# Nanobody recognition of an archaeal anthranilate phosphoribosyltransferase

The target is anthranilate phosphoribosyltransferase from Archaea.

Target sequence: MTRAYVMLNCELGAEADVAEKLRGTDGVVDVFETIGAHDMMVVLEADNFEKAREAVTWGIQRLEKVRSTATLIRKD

Starting nanobody, numbered sequentially along the chain: QVQLVESGGGLVQAGGSLRLSCAASGSDFSEIGVGWYRQAPGKQRDFLAVIKSDGSTDYADSVKGRFTISRDNAKNTAYLQMNSLKVEDTAVYYCAAPDSPYTEELYWGQGTQVTVSS

Co-folded model of the target and the binder:
Amino acid sequence: MTRAYVMLNCELGAEADVAEKLRGTDGVVDVFETIGAHDMMVVLEADNFEKAREAVTWGIQRLEKVRSTATLIRKD
Amino acid sequence: QVQLVESGGGLVQAGGSLRLSCAASGSDFSEIGVGWYRQAPGKQRDFLAVIKSDGSTDYADSVKGRFTISRDNAKNTAYLQMNSLKVEDTAVYYCAAPDSPYTEELYWGQGTQVTVSS
């Protein structure tokens, strides 16, 4: 079980729409808005590191109005 | 670094079919997913389909039921079968993949033109 923390920026005004789509994405266990260099944080869990990477690449980065992502994977 | 080369584009009449190929090199193809996107003039690049390393697939609503993505790991190639083509499918088609299962950045092919005429 791998936990990933995805910081993302989205288009201005799209936060609620993006958050809704993220909460419907497989593996996503939490989504919240942040203050600072990023607009939102996504917490996801996957079976392993490779599955976590695929979830970010093909589940999160592809979403319309997501401008950028930066992913940290919990080292266990 | 992964390198991707699309082929199979061309001119086809509406209602017709076309199969695109995406040949990959410079990475372990069996460990990475491959996606197909397209870009029409004046529009942003749109996601179409993905086939993940485990063989699972997903599609954009606009092409679901008409397009089928597949892969042949022995040939390091992914395919996009496009059926029931419409004039609005006219675009440059790109395949994309990460360099490894450990990276987020997508690498892109040069694109192949698909033109659907009425």

All structures and binding effects here come from computer modelling, not measurement.

## CDR1 and CDR3 around the target's W58

In terms of predicted binding, G33L/V34Y makes the first candidate far inferior to the starting design. Both original CDR1 residues graze the target's W58, and G33 also brushes its E54. With the larger side chains, no reliable complex emerges. Crowding is plausible, though either mutation could be responsible.

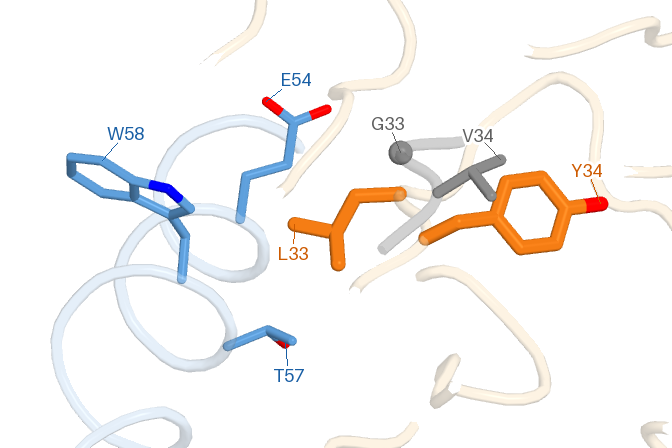
G33L/V34Y near the target's E54, T57 and W58, with old side chains in gray, new ones in orange and target residues in blue. In every panel, a dashed line is a polar contact in that particular model; the text counts only contacts that most of the models share.

G33R is expected to impair binding severely. Arginine could in principle pair with the target's E54, but the model cannot place this candidate with confidence. Glycine's light contact with the target may mean that there is no room for a side chain.

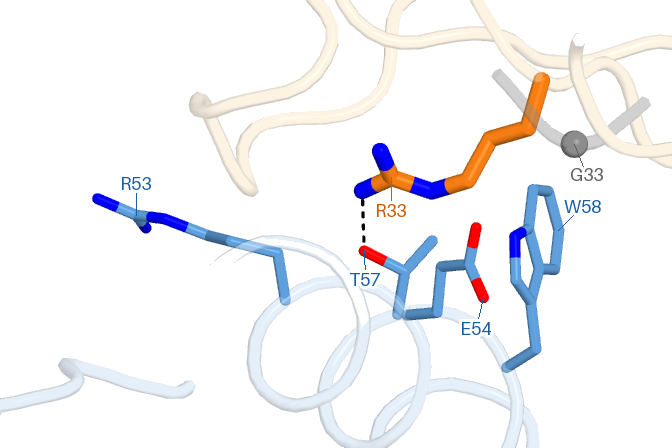
G33R beside the target's R53, E54, T57 and W58.

The next candidate modelled carries P98L/L106F in CDR3, which appears to weaken predicted binding. In the starting design, P98 skims the target's W58 while L106 rests against its T57 and W58. The new binding mode is uncertain. Losing proline's rigidity or fitting a ring in place of leucine could each disturb the loop.

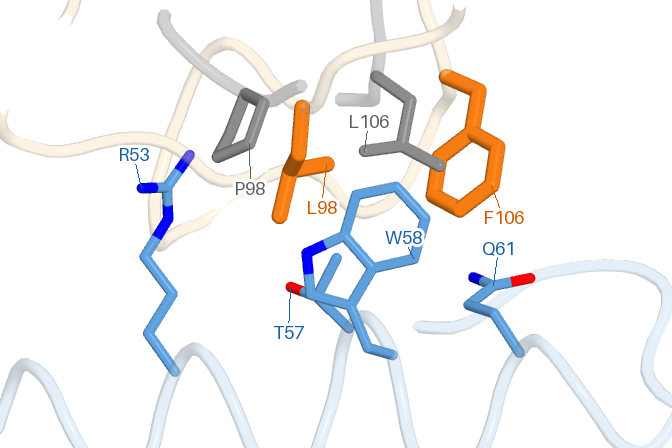
P98L/L106F with the target's R53, T57, W58 and Q61.

The expected effect of G35Y/E104D on affinity is strongly detrimental. G35 in CDR1 lies at the edge of the target's W58. E104 in CDR3 forms a salt bridge with the target's R53 and hydrogen bonds with its Q61, T69 and T71. One mutation adds bulk and the other shortens an acid, and without a dependable structure this candidate cannot separate their effects.

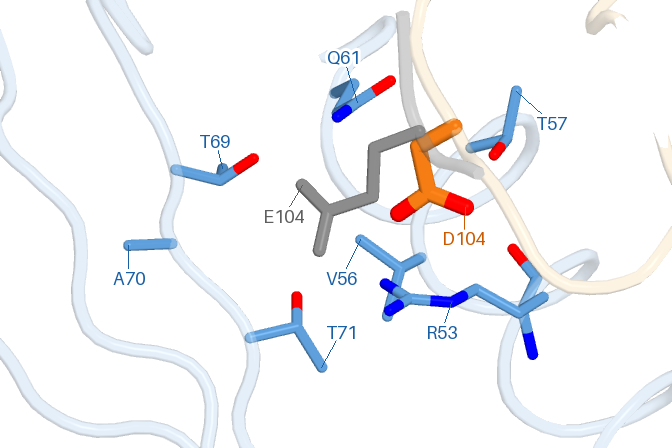
E104D, with the variant laid onto the earlier design's pose, among the target's R53, V56, T57, Q61, T69, A70 and T71.

## Contacts along the target's F49 to E54

If G33M/Y102V is introduced, the predicted verdict is a large impairment. Y102 in CDR3 lies against the target's F49 and E50 and hydrogen-bonds to the latter. Valine offers neither ring nor hydroxyl, while methionine again replaces the CDR1 glycine. Either could explain why no convincing complex forms.

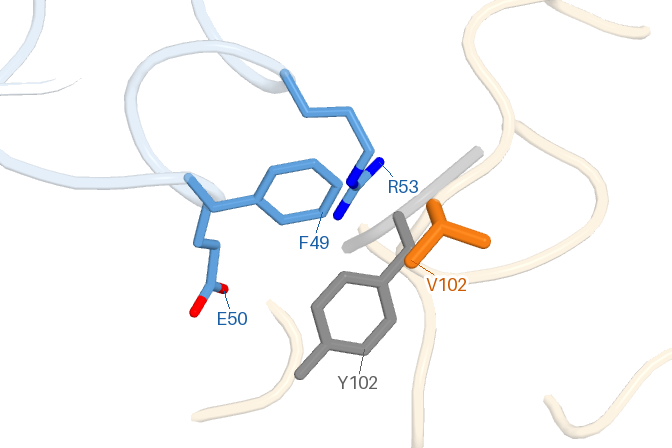
Y102V next to the target's F49, E50 and R53.

The D54L/Y102F candidate is predicted to bind worse than the starting design. Leucine cannot keep the salt bridge from D54 in CDR2 to the target's K51, and phenylalanine lacks the hydroxyl for bonding to the target's E50. The pose is unresolved, and the two polar losses cannot be weighed separately.

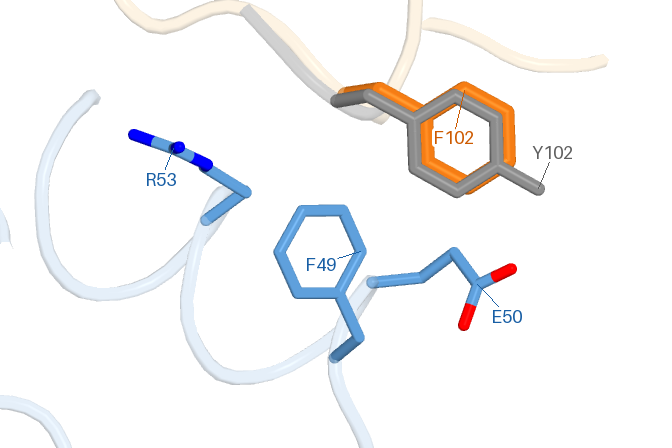
Y102F next to the target's F49, E50 and R53.

In computed binding, G33Q/D54N leaves the binder far inferior to the starting design. Asparagine keeps the size of D54 but gives up the charge that pairs with the target's K51. No trustworthy pose is found, as with every replacement of G33 so far, so the lost charge need not be the cause.

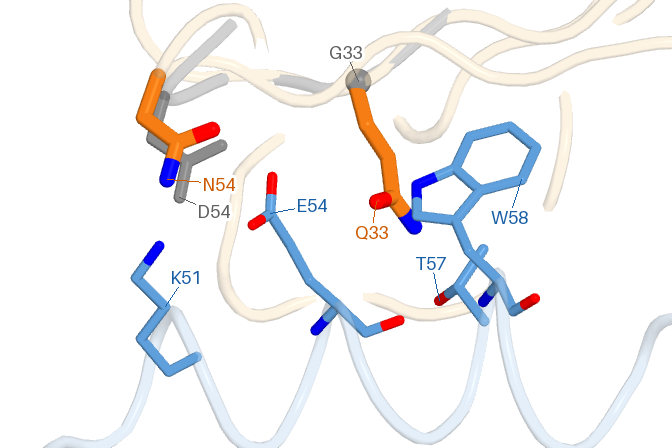
G33Q/D54N, laid onto the earlier design's pose, near the target's K51, E54, T57 and W58.

## CDR3 between the target's helix and strand

E104D alone is predicted to improve binding, and this candidate becomes the current lead. The shorter acid keeps the salt bridge to the target's R53 and the hydrogen bonds to its T69 and T71. It trades packing on the target's helical R53 and V56 for packing on strand residues T69 through T71, adds a hydrogen bond to the A70 backbone, and now reaches Q61 through its own backbone.

Nearby, the backbone of the binder's T103 gains a hydrogen bond to the target's R53. A closer fit to the strand seems to outweigh the costs: the binder's P101 and Y102 lose their packing and hydrogen bond, respectively, with the target's E50, and its D54 approaches the like-charged target E54. The result also points to G35Y as the problem in the earlier pair.

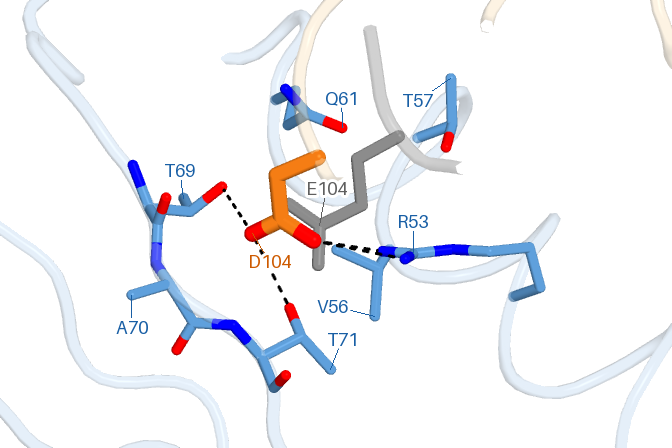
E104D among the target's R53, V56, T57, Q61, T69, A70 and T71.

## The CDR loops along the target's helix

Modelled on the current lead, K52Y appears to impair binding greatly. K52 in CDR2 rests on the target's E54 and W58. A tyrosine might be expected to suit the tryptophan, but this candidate has no well-defined position on the target, and the contacts do not reveal why.

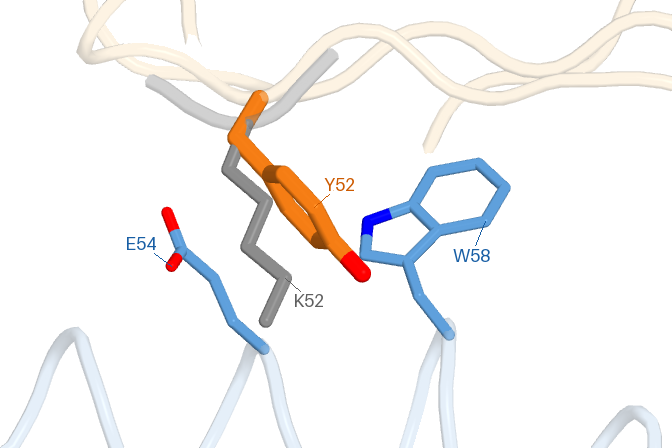
K52Y beside the target's E54 and W58.

For D104Y, the expected effect on affinity is sharply negative. Tyrosine cannot form the salt bridge to the target's R53, and its ring is probably too large for the space where aspartate bonds to the strand. The model finds no credible arrangement.

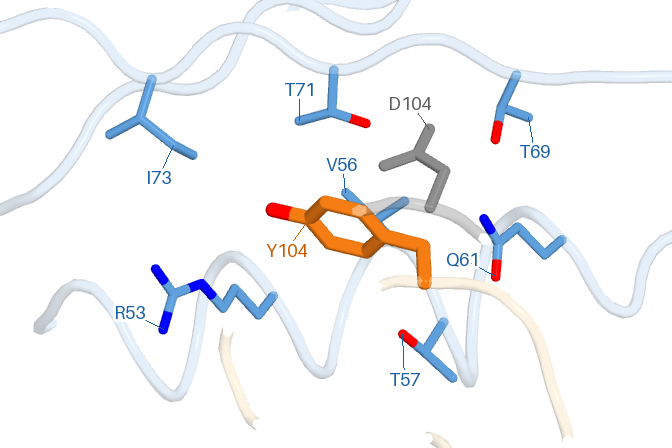
D104Y among the target's R53, V56, T57, Q61, T69, T71 and I73.

With G35N introduced, the forecast is a major loss of binding. The glycine's marginal contact with the target's W58 gives way to an indeterminate pose. Together with the earlier tyrosine, this suggests that even a modest side chain is hard to accommodate here.

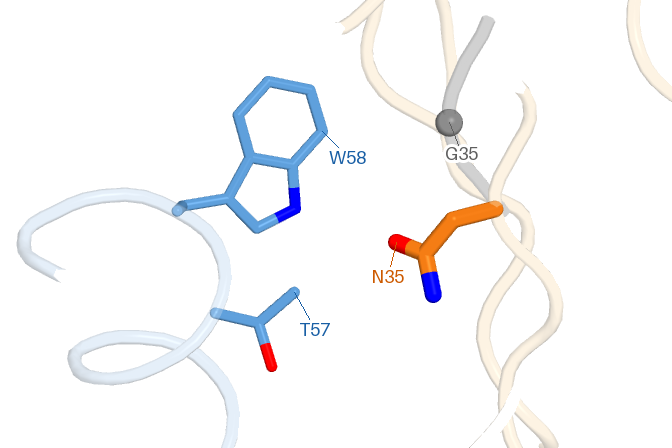
G35N near the target's T57 and W58.

The V34I candidate is predicted to bind better and takes over as the current lead. Isoleucine grazes the target's W58 just as valine does. Elsewhere, the binder's D104 gains packing on the target's Q61, while its K52 and D54 no longer contact the target's E54, relieving a repulsion in the case of D54. Position 34 usually faces a nanobody's core, so the extra carbon may act by subtly reseating the loops.

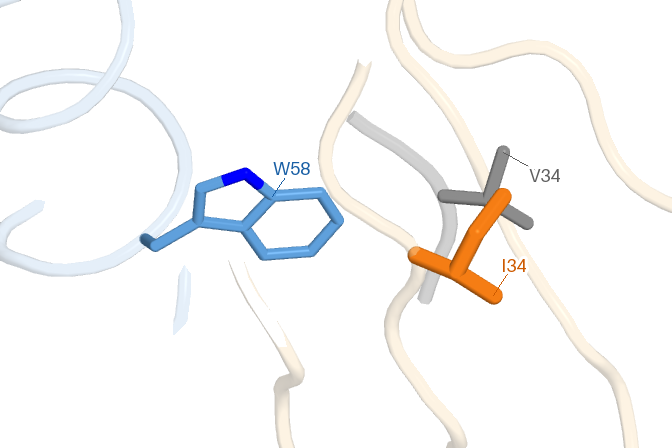
V34I near the target's W58.

## CDR3 positions 99 to 105

In terms of predicted binding, D99E/E105S makes the binder superior to the current lead, and both mutations are carried forward. Neither position holds a lasting contact with the target before or after, and the only other change is that the binder's D104 stops packing on the target's Q61. The contacts do not explain the gain; altered loop shape or reduced negative charge might.

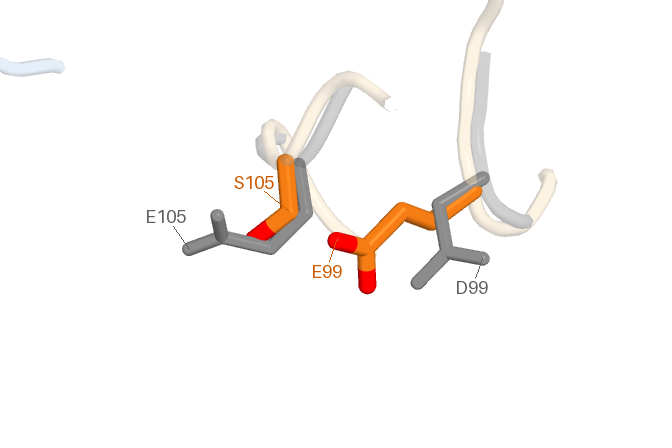
D99E/E105S, with no target residue close enough to be drawn.

G33W/D104E is expected to damage binding badly. It puts the largest side chain where glycine skirts the target's W58 and lengthens the acid anchored to the target's R53 and strand. The complex cannot be modelled with any assurance, and either mutation could contribute.

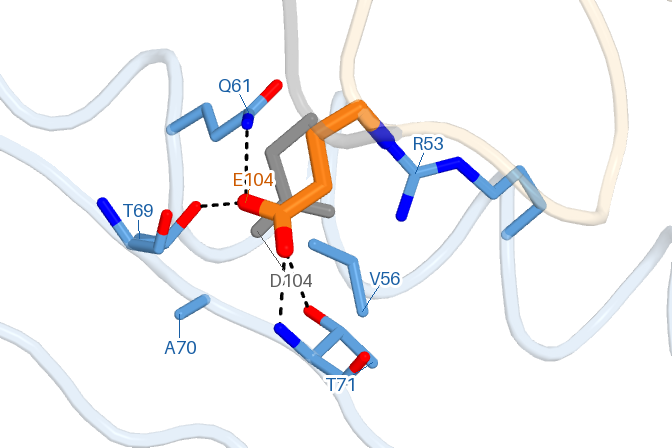
D104E among the target's R53, V56, Q61, T69, A70 and T71.

D104E is next modelled alone, and it too appears to impair binding greatly. Glutamate keeps the salt bridge to the target's R53 and hydrogen bonds to its Q61, T69 and T71. However, it packs on the target's R53 and V56 instead of the strand and loses the hydrogen bonds to the backbone of A70 and T71.

The binder's Q44 and P101 also lose hydrogen bonds to the target's E11 and R53, respectively. New contacts with the target's E50, E54 and W58, and one relieved repulsion, evidently do not compensate. Side-chain length seems to matter even when charge is conserved.

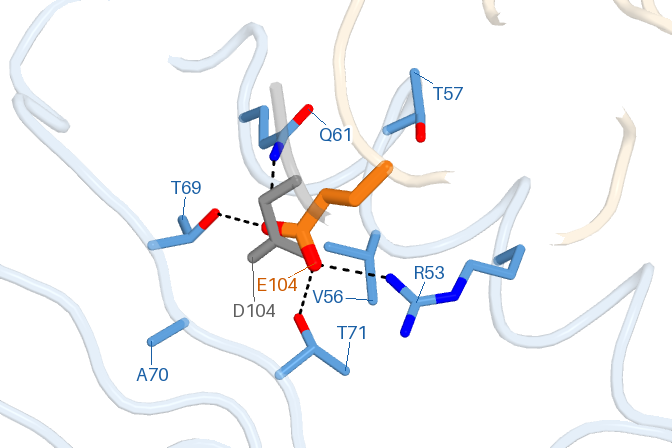
D104E among the target's R53, V56, T57, Q61, T69, A70 and T71.

The anticipated effect of Y102W/D104N on affinity is highly unfavorable. Tryptophan enlarges the ring that meets the target's F49, while asparagine preserves aspartate's shape without its charge. No clear pose results. Losing the salt bridge to the target's R53 is a likely cause, but the larger ring may share the blame.

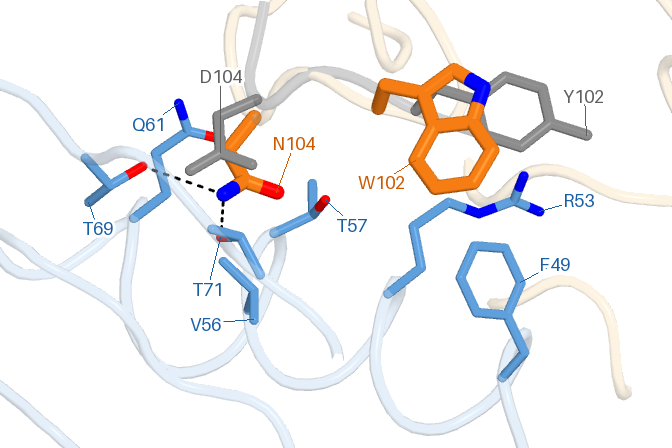
Y102W/D104N with the target's F49, R53, V56, T57, Q61, T69 and T71.

If D104L is introduced, the computed verdict is a severe impairment. Leucine branches like aspartate, but its side chain can neither pair with the target's R53 nor hydrogen-bond to the strand. The model settles on no binding mode, consistent with a site that needs polar chemistry as well as shape.

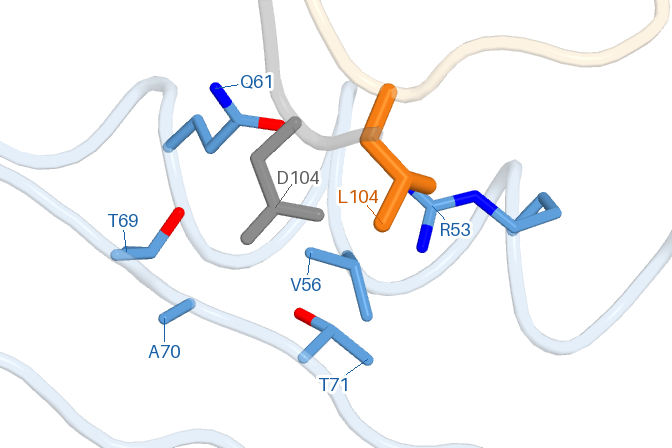
D104L, laid onto the earlier design's pose, among the target's R53, V56, Q61, T69, A70 and T71.

## CDR2 against the target's E54

The K52Y/S53I candidate is predicted to bind better than the current lead and replaces it. Y52 rests on the target's E54 and W58, as lysine did. S53 offered a hydrogen bond to the target's E54; I53 bonds to it through the backbone and also packs against the target's E50 and E54, plausibly covering the nonpolar stems of these glutamates.

K52Y alone fared very poorly in an earlier lead. Its outcome here may depend on I53 or on the mutations adopted since, and S53I is never tested by itself.

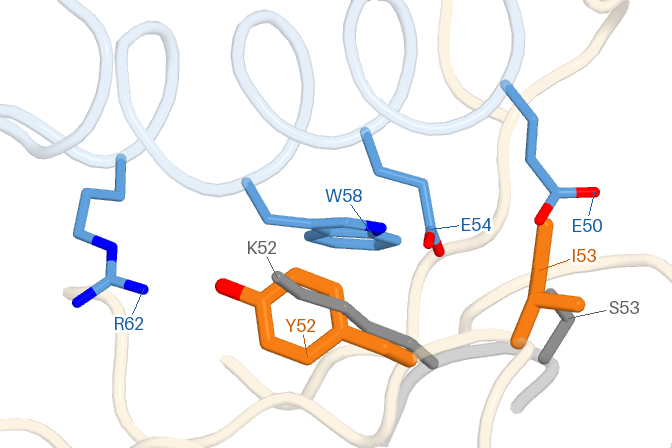
K52Y/S53I with the target's E50, E54, W58 and R62.

## What the target asks of a binder

This last candidate is the best overall. It carries V34I/K52Y/S53I/D99E/E104D/E105S, has a confidently modelled interface, and is predicted to bind far better than the starting design.

Final sequence: QVQLVESGGGLVQAGGSLRLSCAASGSDFSEIGIGWYRQAPGKQRDFLAVIYIDGSTDYADSVKGRFTISRDNAKNTAYLQMNSLKVEDTAVYYCAAPESPYTDSLYWGQGTQVTVSS

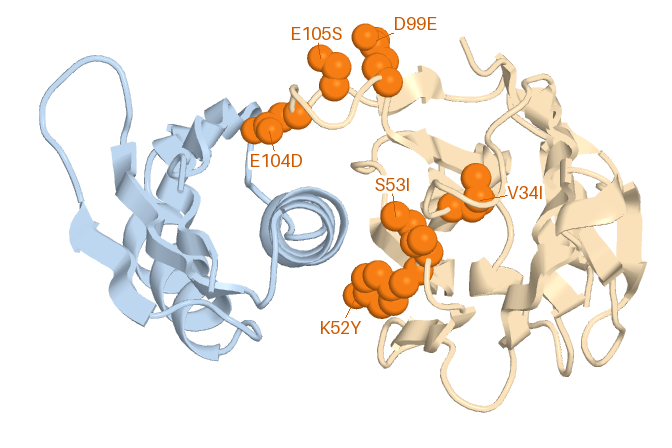
The final complex, with the target in pale blue, the binder in pale orange and side chains that differ from the start as orange spheres.

Above all, the predictions favor a short acid at binder position 104, where aspartate pairs with the target's R53 and hydrogen-bonds to its T69 to T71 strand. Along the target's helix they favor nonpolar packing: the binder's V50 and Y52 on W58, I53 on E50 and E54, and P101 and Y102 on F49. The Y52 and I53 combination is supported only as a pair, as is E99 with S105, and isoleucine is preferred at 34.

The best model also retains salt bridges from the binder's D54 and D58 to the target's K51 and R62, although neither is tested in isolation. The predictions argue against any of the tried side chains at binder positions 33 and 35, where glycine suits the approach to the target's W58, and against a longer, bulkier or uncharged residue at 104.